Target: DNA replication complex GINS protein PSF1, from Percomorphaceae: MFCEKAVELIRELHRMSDGQLPAFNEDGLRQVLQEMEALYEQNQSDVNEAKAAGRSELIPSIKLRHCCLLRNQRCITAYLYDRLLRIRALRWEYGSVLPANVRFHMNAEELQWFGQYKKSLACFMRSLGAGEGLDITQDMKPPKSLYIEVRCLKDHGEFEIDDGTVILLKKNSQHFLPRWKCEQLIRQGVLEHVVS
Binder, the starting nanobody, with residues numbered straight along the chain: QVQLQESGGGLVQAGGSLRLSCTASGRTDGLNAMGWFRQAPGKDREFVAAIHLFFGFTDNAGSVKGRFTISRDNAKNTVYLQMNSLKPEDTAVYYCAASPRFSTKTEESYAYWGQGTQVTVSS

A model of the two together, with the target as the first chain:
Amino acid sequence: MFCEKAVELIRELHRMSDGQLPAFNEDGLRQVLQEMEALYEQNQSDVNEAKAAGRSELIPSIKLRHCCLLRNQRCITAYLYDRLLRIRALRWEYGSVLPANVRFHMNAEELQWFGQYKKSLACFMRSLGAGEGLDITQDMKPPKSLYIEVRCLKDHGEFEIDDGTVILLKKNSQHFLPRWKCEQLIRQGVLEHVVS
Amino acid sequence: QVQLQESGGGLVQAGGSLRLSCTASGRTDGLNAMGWFRQAPGKDREFVAAIHLFFGFTDNAGSVKGRFTISRDNAKNTVYLQMNSLKPEDTAVYYCAASPRFSTKTEESYAYWGQGTQVTVSS
Repeated sequence: MFCEKAVELIRELHRMSDGQLPAFNEDGLRQVLQEMEALYEQNQSDVNEAKAAGRSELIPSIKLRHCCLLRNQRCITAYLYDRLLRIRALRWEYGSVLPANVRFHMNAEELQWFGQYKKSLACFMRSLGAGEGLDITQDMKPPKSLYIEVRCLKDHGEFEIDDGTVILLKKNSQHFLPRWKCEQLIRQGVLEHVVS
Repeated sequence: QVQLQESGGGLVQAGGSLRLSCTASGRTDGLNAMGWFRQAPGKDREFVAAIHLFFGFTDNAGSVKGRFTISRDNAKNTVYLQMNSLKPEDTAVYYCAASPRFSTKTEESYAYWGQGTQVTVSS
């Protein structure tokens, strides 16, 4: 009976495969918090009665409710933390702009956290490579599989990359860009792959 | 290690409004809830409203539901109690409280308390 809603929150999350984010379950979380409030109130009442009236037979029930409180707290913490880990993984998979359906499933606090996370990550990445910056989110793989070095063959104008940063694609400029963003432009003759 | 500072109390006529604020300072990273309690002369301190700091969920006592709204500054560490349609029975000392626990309505769950601010509603 106790902790059933908290366990269901965890089960709901685990039914979704890794890399997916279900909608934030506000109603389920509220039910867990309501159960925790009731358990805490009953425990305070029983602790007070056990002290005042010397009723040691209440101690096993107090201990059981305390264990239920701890289990509920761990489940809530795990639910929230696993969601943040999934959001973090989605940043590394999709870049700084998450798909609209993912953002729709996030609550306001998760959106705020994500904003801070990507600012911190961008700041850290800019500090790497002797102050020139290094994008560590793209790869544990060779650059030729995900990022390629390209040269602009003609002026194309502004090109948006991670976190809203805009670069100017100017004739003869060179850039290190994601392959999937470059393929259409290479086919069109705007960019060429620089092979070292 | 958490200090709470209330402000915004005072005298107001019935039907009027006040906004209380409470700023938390010190080691606030372990807090899960902040709330307001009040104590009228000769009465026990009673729950008024609370907010869960990570989730943003709010709870109000039945006696103030629809009239009082608790909210939080986006910069965190400051909560507000908007009190509308004030009645003389709302006259009390209002205490800000903060808790490391998820329970919000039980006075004993709150580890940190402010000094209180007087709200007086005249008829």
Every structure and every binding effect below was computed, none was measured.

Round 1: T106→V

Re: T106→V on this binder: it was predicted to bind the target more loosely. T106 sits in CDR3, the nanobody's third variable loop. In the starting design it did three jobs: its backbone hydrogen-bonded to the target's E37, its side chain hydrogen-bonded to the same glutamate, and it rested against the target's Y40. The model gave no dependable placement for V106, so its new contacts can't be read. Valine has no hydroxyl, so it can't replace the side-chain hydrogen bond to E37, and that may be part of the loss. The starting design remained the working design.

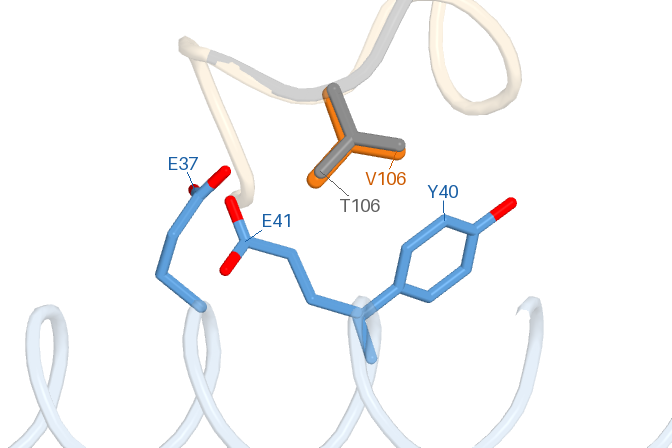
Close-up of T106→V laid onto the earlier design's pose, with the old side chain in gray, the new one in orange and target residues E37, Y40 and E41 in blue. In every panel, a dashed line is a polar contact in that particular model; a bond that most other predictions lack is treated as absent in the text.

Round 2: F57→N

Mutation: F57→N. Binding call: weakened relative to the working design, according to the model. F57 is in CDR2, the second variable loop, where its ring lay against the target's E26, L29, R30 and L33, all on a helix. With asparagine there, the predicted pose was too uncertain to list any contacts. The likely problem is polarity and size: asparagine is smaller and polar, so it has little to offer the two leucines that phenylalanine had covered. The mutation was dropped and F57 stayed.

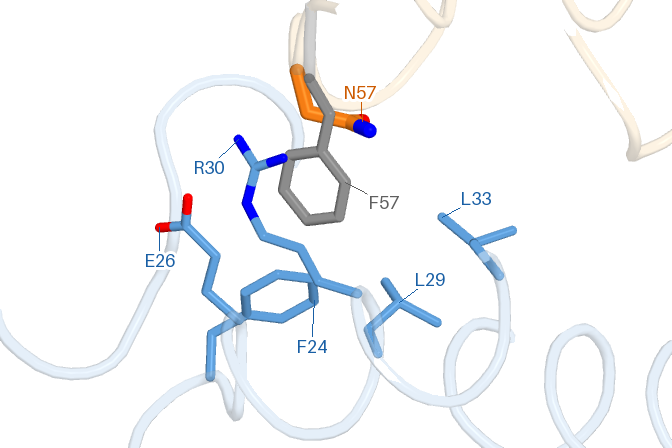
Close-up of F57→N laid onto the earlier design's pose, with target residues F24, E26, L29, R30 and L33.

Round 3: H52→Y

Binding to the target after H52→Y: improved, tentatively, and by a large predicted margin. Residue 52 is also in CDR2. Histidine had packed against the target's L33, and tyrosine did the same. Elsewhere, the binder's F57 picked up the target's F24, while F54 let go of L80, F55 let go of I76, and the backbone of T106 lost its hydrogen bond to E37. That is more contacts lost than gained, so the tally doesn't explain the size of the jump. One plausible contribution is that tyrosine's larger aromatic ring gives L33 more surface to pack against. Y52 was carried forward, making this the new working design.

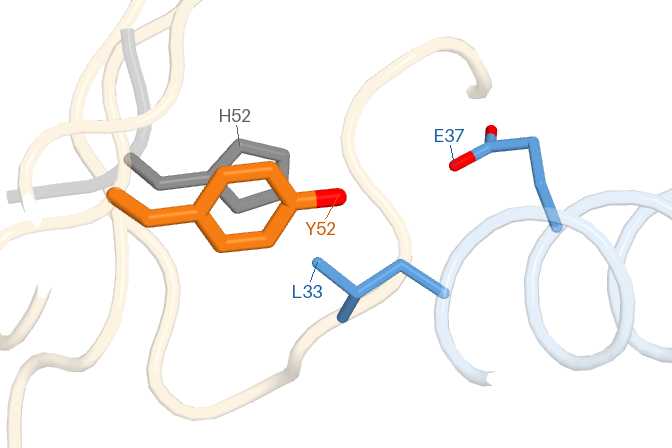
Close-up of H52→Y, with target residues L33 and E37.

Round 4: R101→F and F102→A

The short version for R101→F plus F102→A: likely much worse binding. Both residues are neighbors in CDR3. R101 had lain against the target's Y40, while F102 had covered L33, M36, Q73 and I76, a patch spanning two target helices. Neither new side chain could be placed with confidence. Alanine is far smaller than phenylalanine and would probably leave much of that patch uncovered, but the two mutations came together, so the damage can't be pinned on either one. Both were discarded.

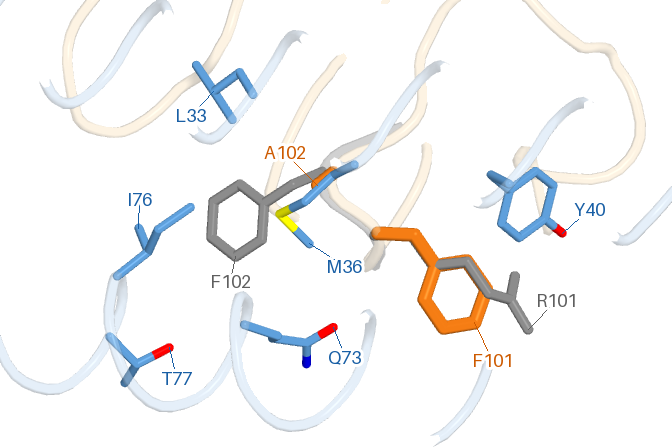
Close-up of R101→F and F102→A laid onto the earlier design's pose, with target residues L33, M36, Y40, Q73, I76 and T77.

Round 5: T104→I and T106→I

The variant with T104→I and T106→I was expected to lose affinity for the target. Both positions are in CDR3. The backbone of residue 104 kept its hydrogen bond to the target's E37 after the change. Residue 106, which had been resting on Y40, still did so as isoleucine and also reached E41. On paper nothing was lost, so the contacts don't account for the drop. A greasy side chain against a charged glutamate is a poor match, which may have counted against I106, but this pair doesn't separate the two mutations. The working design kept both threonines.

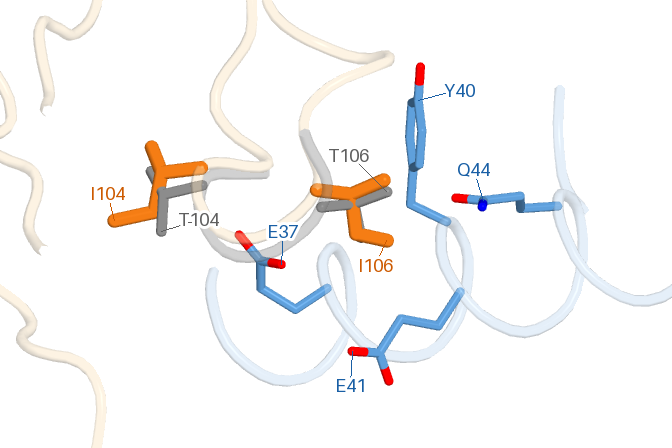
Close-up of T104→I and T106→I, with target residues E37, Y40, E41 and Q44.

Round 6: T106→V, now with Y52 in place

Re: T106→V on this binder: the modelled complex again held the target more loosely. This was the round 1 mutation on a different background. Here T106 was only packing on the target's Y40. Valine moved off that ring and onto E41, while its backbone hydrogen-bonded to E37. The binder's S103 also gained a hydrogen bond to E37. Two new polar contacts didn't rescue the prediction. A likely reason is that valine swapped an aromatic neighbor for a charged one, which suits a greasy side chain less well. T106 stayed.

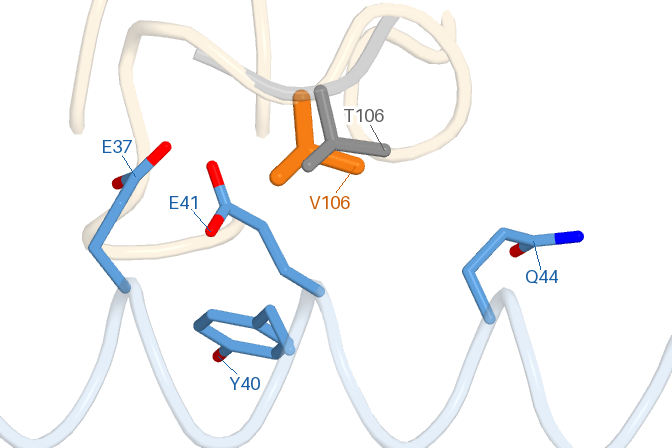
Close-up of T106→V on the Y52 background, with target residues E37, Y40, E41 and Q44.

Round 7: F55→L

Mutation: F55→L. Binding call: strongly weakened relative to the working design, as predicted. F55, in CDR2, had been touching the target's F24, L29, L33 and L80. Leucine held on to L33 and L80 but lost F24 and L29. The backbone of neighboring G56 also lost its hydrogen bond to the target's E109. There were gains, namely a salt bridge from the binder's R72 to E109 and a hydrogen bond from T106 to E37, yet the call was still much worse. Leucine is greasy enough for this spot, but it is smaller and has no ring, so it probably covers too little. F55 was kept.

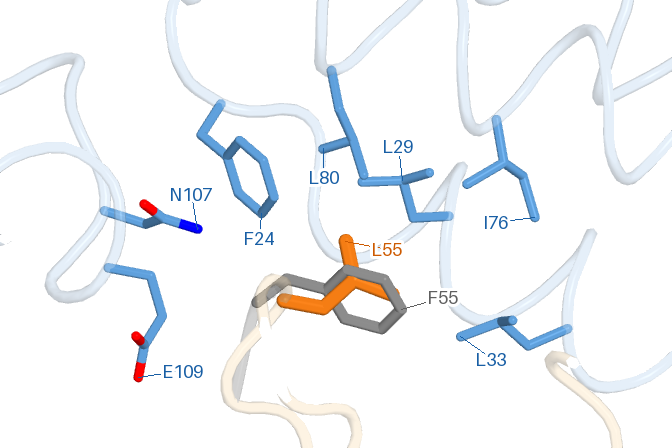
Close-up of F55→L, with target residues F24, L29, L33, I76, L80, N107 and E109.

Round 8: F57→P

Binding to the target after F57→P: reduced, tentatively, with a large predicted drop. In the working design, F57 was packing on the target's F24, E26, L29, R30 and L33. The model couldn't settle on a pose for the proline variant, so there are no new contacts to compare. Proline is small and lacks an aromatic ring, so it probably can't cover the same surface. The working design went on with F57.

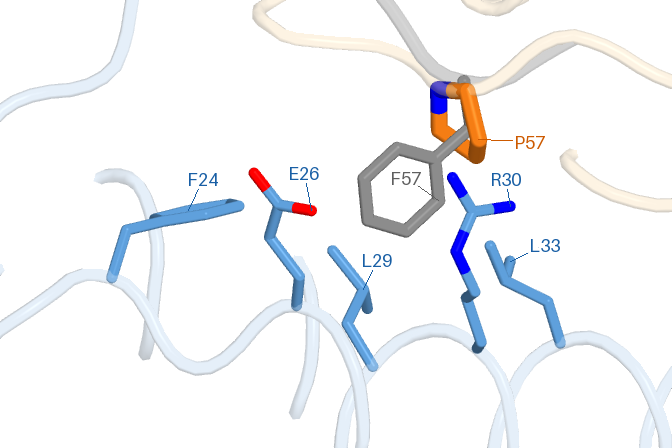
Close-up of F57→P laid onto the earlier design's pose, with target residues F24, E26, L29, R30 and L33.

Round 9: S103→R

The short version for S103→R: likely much worse binding. S103 is in CDR3, where its side chain hydrogen-bonded to the backbone of the target's M36 and also rested on Y40. Arginine kept Y40 but lost the M36 hydrogen bond. The effects spread along the loop: F102 came away from L33, and the backbones of T104 and K105 both lost their hydrogen bonds to E37. The inference here is that a charged side chain sits badly beside a greasy residue like M36. Serine was retained.

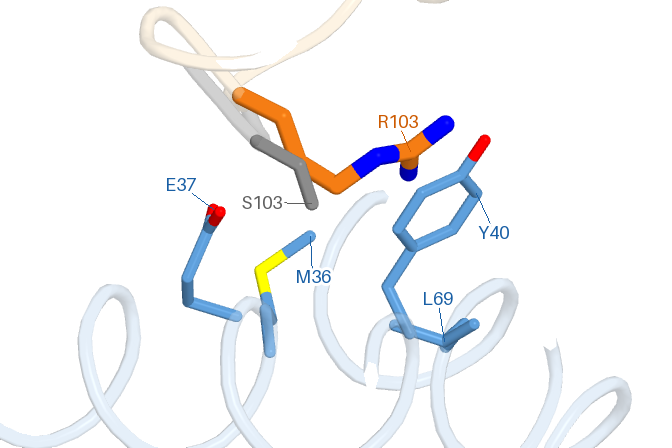
Close-up of S103→R, with target residues M36, E37, Y40 and L69.

Round 10: F55→L and T106→K

The variant with F55→L and T106→K was predicted to lose a great deal of affinity for the target. L55 again kept the target's L33 and L80 and gave up F24 and L29, and G56 again lost its backbone hydrogen bond to E109. K106 left Y40 and made only marginal contact with E41. S103 gained a hydrogen bond to E37, but K105 stopped packing on E37 and S109 came off Y40. Since F55→L alone had already been called much worse, it probably explains much of this result, and lysine's own share stays unknown. Neither mutation was carried forward.

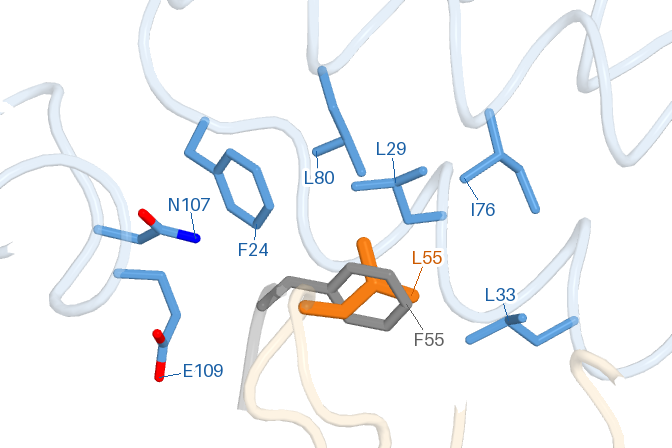
Close-up of F55→L from the double mutant, with target residues F24, L29, L33, I76, L80, N107 and E109.

Round 11: F55→Y

Re: F55→Y on this binder: it was predicted to bind the target far more loosely. Tyrosine keeps the aromatic ring and adds a hydroxyl, so this is about as small a change as the position allows. F55 had been packed among the target's F24, L29, L33 and L80, and no trustworthy pose came back for Y55. Those four neighbors are all greasy, so the added polar group may well be what the site tolerates poorly. The working design still had F55.

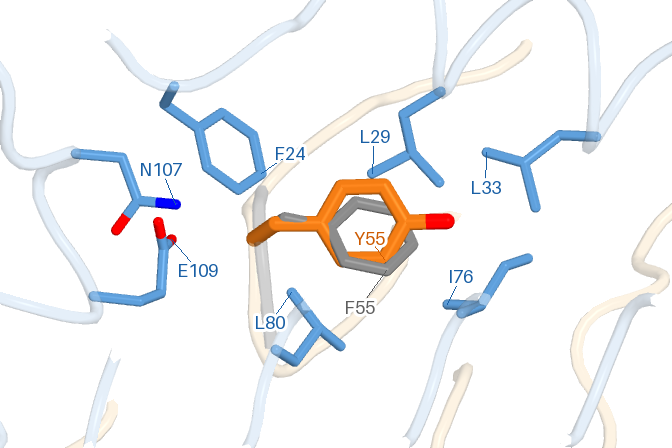
Close-up of F55→Y laid onto the earlier design's pose, with target residues F24, L29, L33, I76, L80, N107 and E109.

Round 12: F102→I

Mutation: F102→I. Binding call: much weakened relative to the working design, again by prediction. F102 in CDR3 was packing on the target's L33, M36, Q73 and I76. Isoleucine is also greasy, but the model offered no reliable position for it. Here the position was changed by itself, so the loss does belong to F102. The probable reason is that isoleucine lacks the broad, flat ring that had covered those four residues. F102 stayed put.

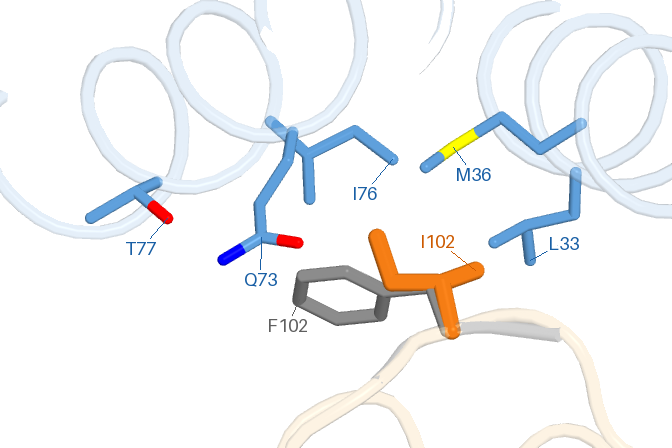
Close-up of F102→I laid onto the earlier design's pose, with target residues L33, M36, Q73, I76 and T77.

Round 13: A33→I and S103→L

Binding to the target after A33→I plus S103→L: improved, tentatively. Residue 33 is in CDR1 and had no steady contact with the target either before or after. Residue 103 changed its role: serine's hydrogen bond to the backbone of M36 was gone, and leucine packed on the side of M36 and Y40 instead. There were costs, as F57 lost F24, R101 lost Y40 and F102 lost M36. Leucine's greasy side chain plausibly suits M36 and Y40, but with two mutations at once the gain can't be assigned to either. Both were carried into the new working design.

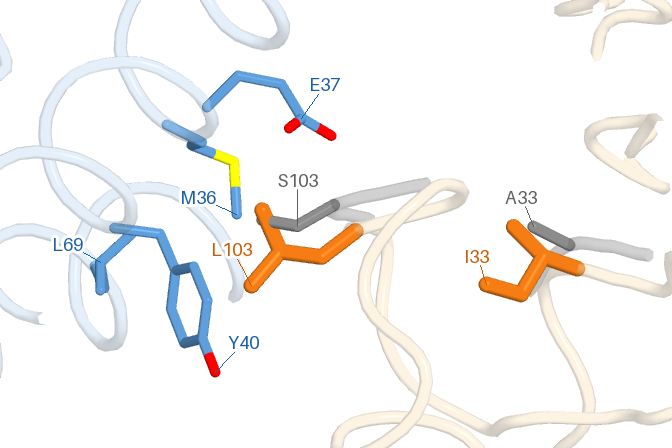
Close-up of A33→I and S103→L, with target residues M36, E37, Y40 and L69.

Round 14: T106→V, now with I33 and L103 in place

The short version for T106→V: likely better binding this time. Threonine had been packing on the target's Y40, and valine stayed on that same ring. In round 6 it had slid over to E41. Valine is greasier than threonine, which probably suits an aromatic neighbor as long as it stays there. The background now included I33 and L103, and either might have made the difference, though the contacts don't show which. V106 joined the working design.

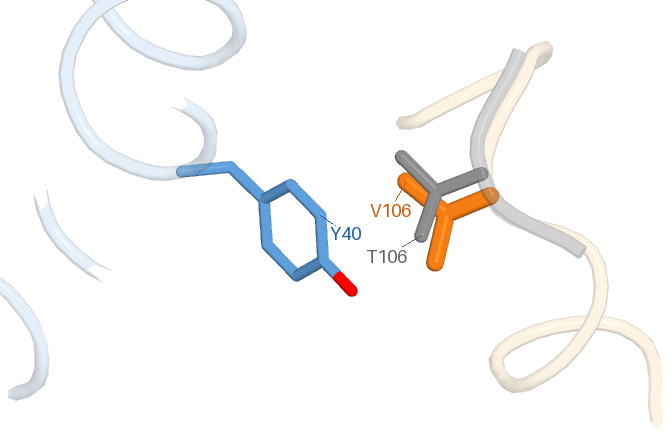
Close-up of T106→V on the I33 and L103 background, with target residue Y40.

Round 15: F54→G and F55→Y

The variant with F54→G and F55→Y was expected to lose much of its affinity for the target. F54 had only light contact with the target's L80, N107 and E109, whereas F55 was packed on F24, L29, L33 and L80. Neither replacement could be positioned with confidence. F55→Y had already been called far worse by itself, so it may be enough to explain the result, and the effect of G54 can't be separated out. Both mutations were rejected.

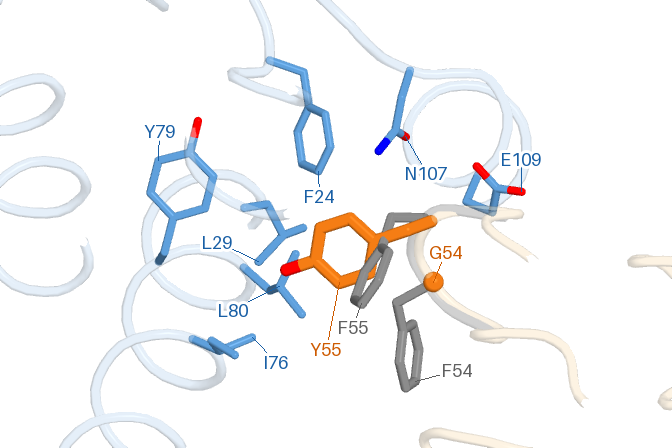
Close-up of F54→G and F55→Y laid onto the earlier design's pose, with target residues F24, L29, I76, Y79, L80, N107 and E109.

What this target wants from a binder

The best design overall was the one from round 14, carrying A33→I, H52→Y, S103→L and T106→V, and it was predicted to bind far better than the start: QVQLQESGGGLVQAGGSLRLSCTASGRTDGLNIMGWFRQAPGKDREFVAAIYLFFGFTDNAGSVKGRFTISRDNAKNTVYLQMNSLKPEDTAVYYCAASPRFLTKVEESYAYWGQGTQVTVSS

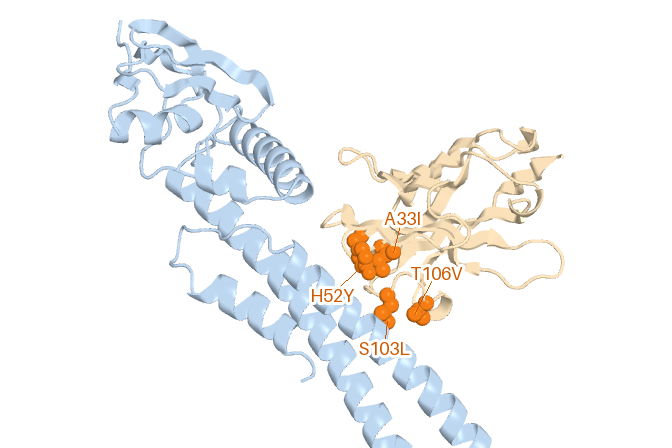
The whole final complex, with the target in pale blue, the binder in pale orange and the side chains that differ from the start as orange spheres.

The predictions favor a binder that lays aromatic rings over the greasy face of the target's helices. Three phenylalanines carry most of that. F55 covers F24, L29, L33 and L80, and both leucine and tyrosine were called far worse there, so the site seems to want a full ring without a polar group. F57 covers E26, L29, R30 and L33, and neither asparagine nor proline could stand in. F102 covers L33, Q73 and I76, and isoleucine alone was a large step down. At position 52, tyrosine against L33 was strongly favored over histidine.

Around M36 and Y40, the predictions lean toward greasy side chains of moderate size. Leucine at 103 fits that picture and arginine doesn't, though leucine arrived together with A33→I. Valine at 106 was favored only once I33 and L103 were present and it stayed on Y40, so that position depends on its surroundings and is worth retesting whenever the loop changes. E37 is the polar anchor: in the final model K105 forms a salt bridge with it, a sensible pairing of opposite charges, although no round tested K105 directly.

What to avoid, as far as these predictions go, is shrinking or adding polarity to the phenylalanines at 55 and 57, trading away the ring at 102, and putting a charge at 103.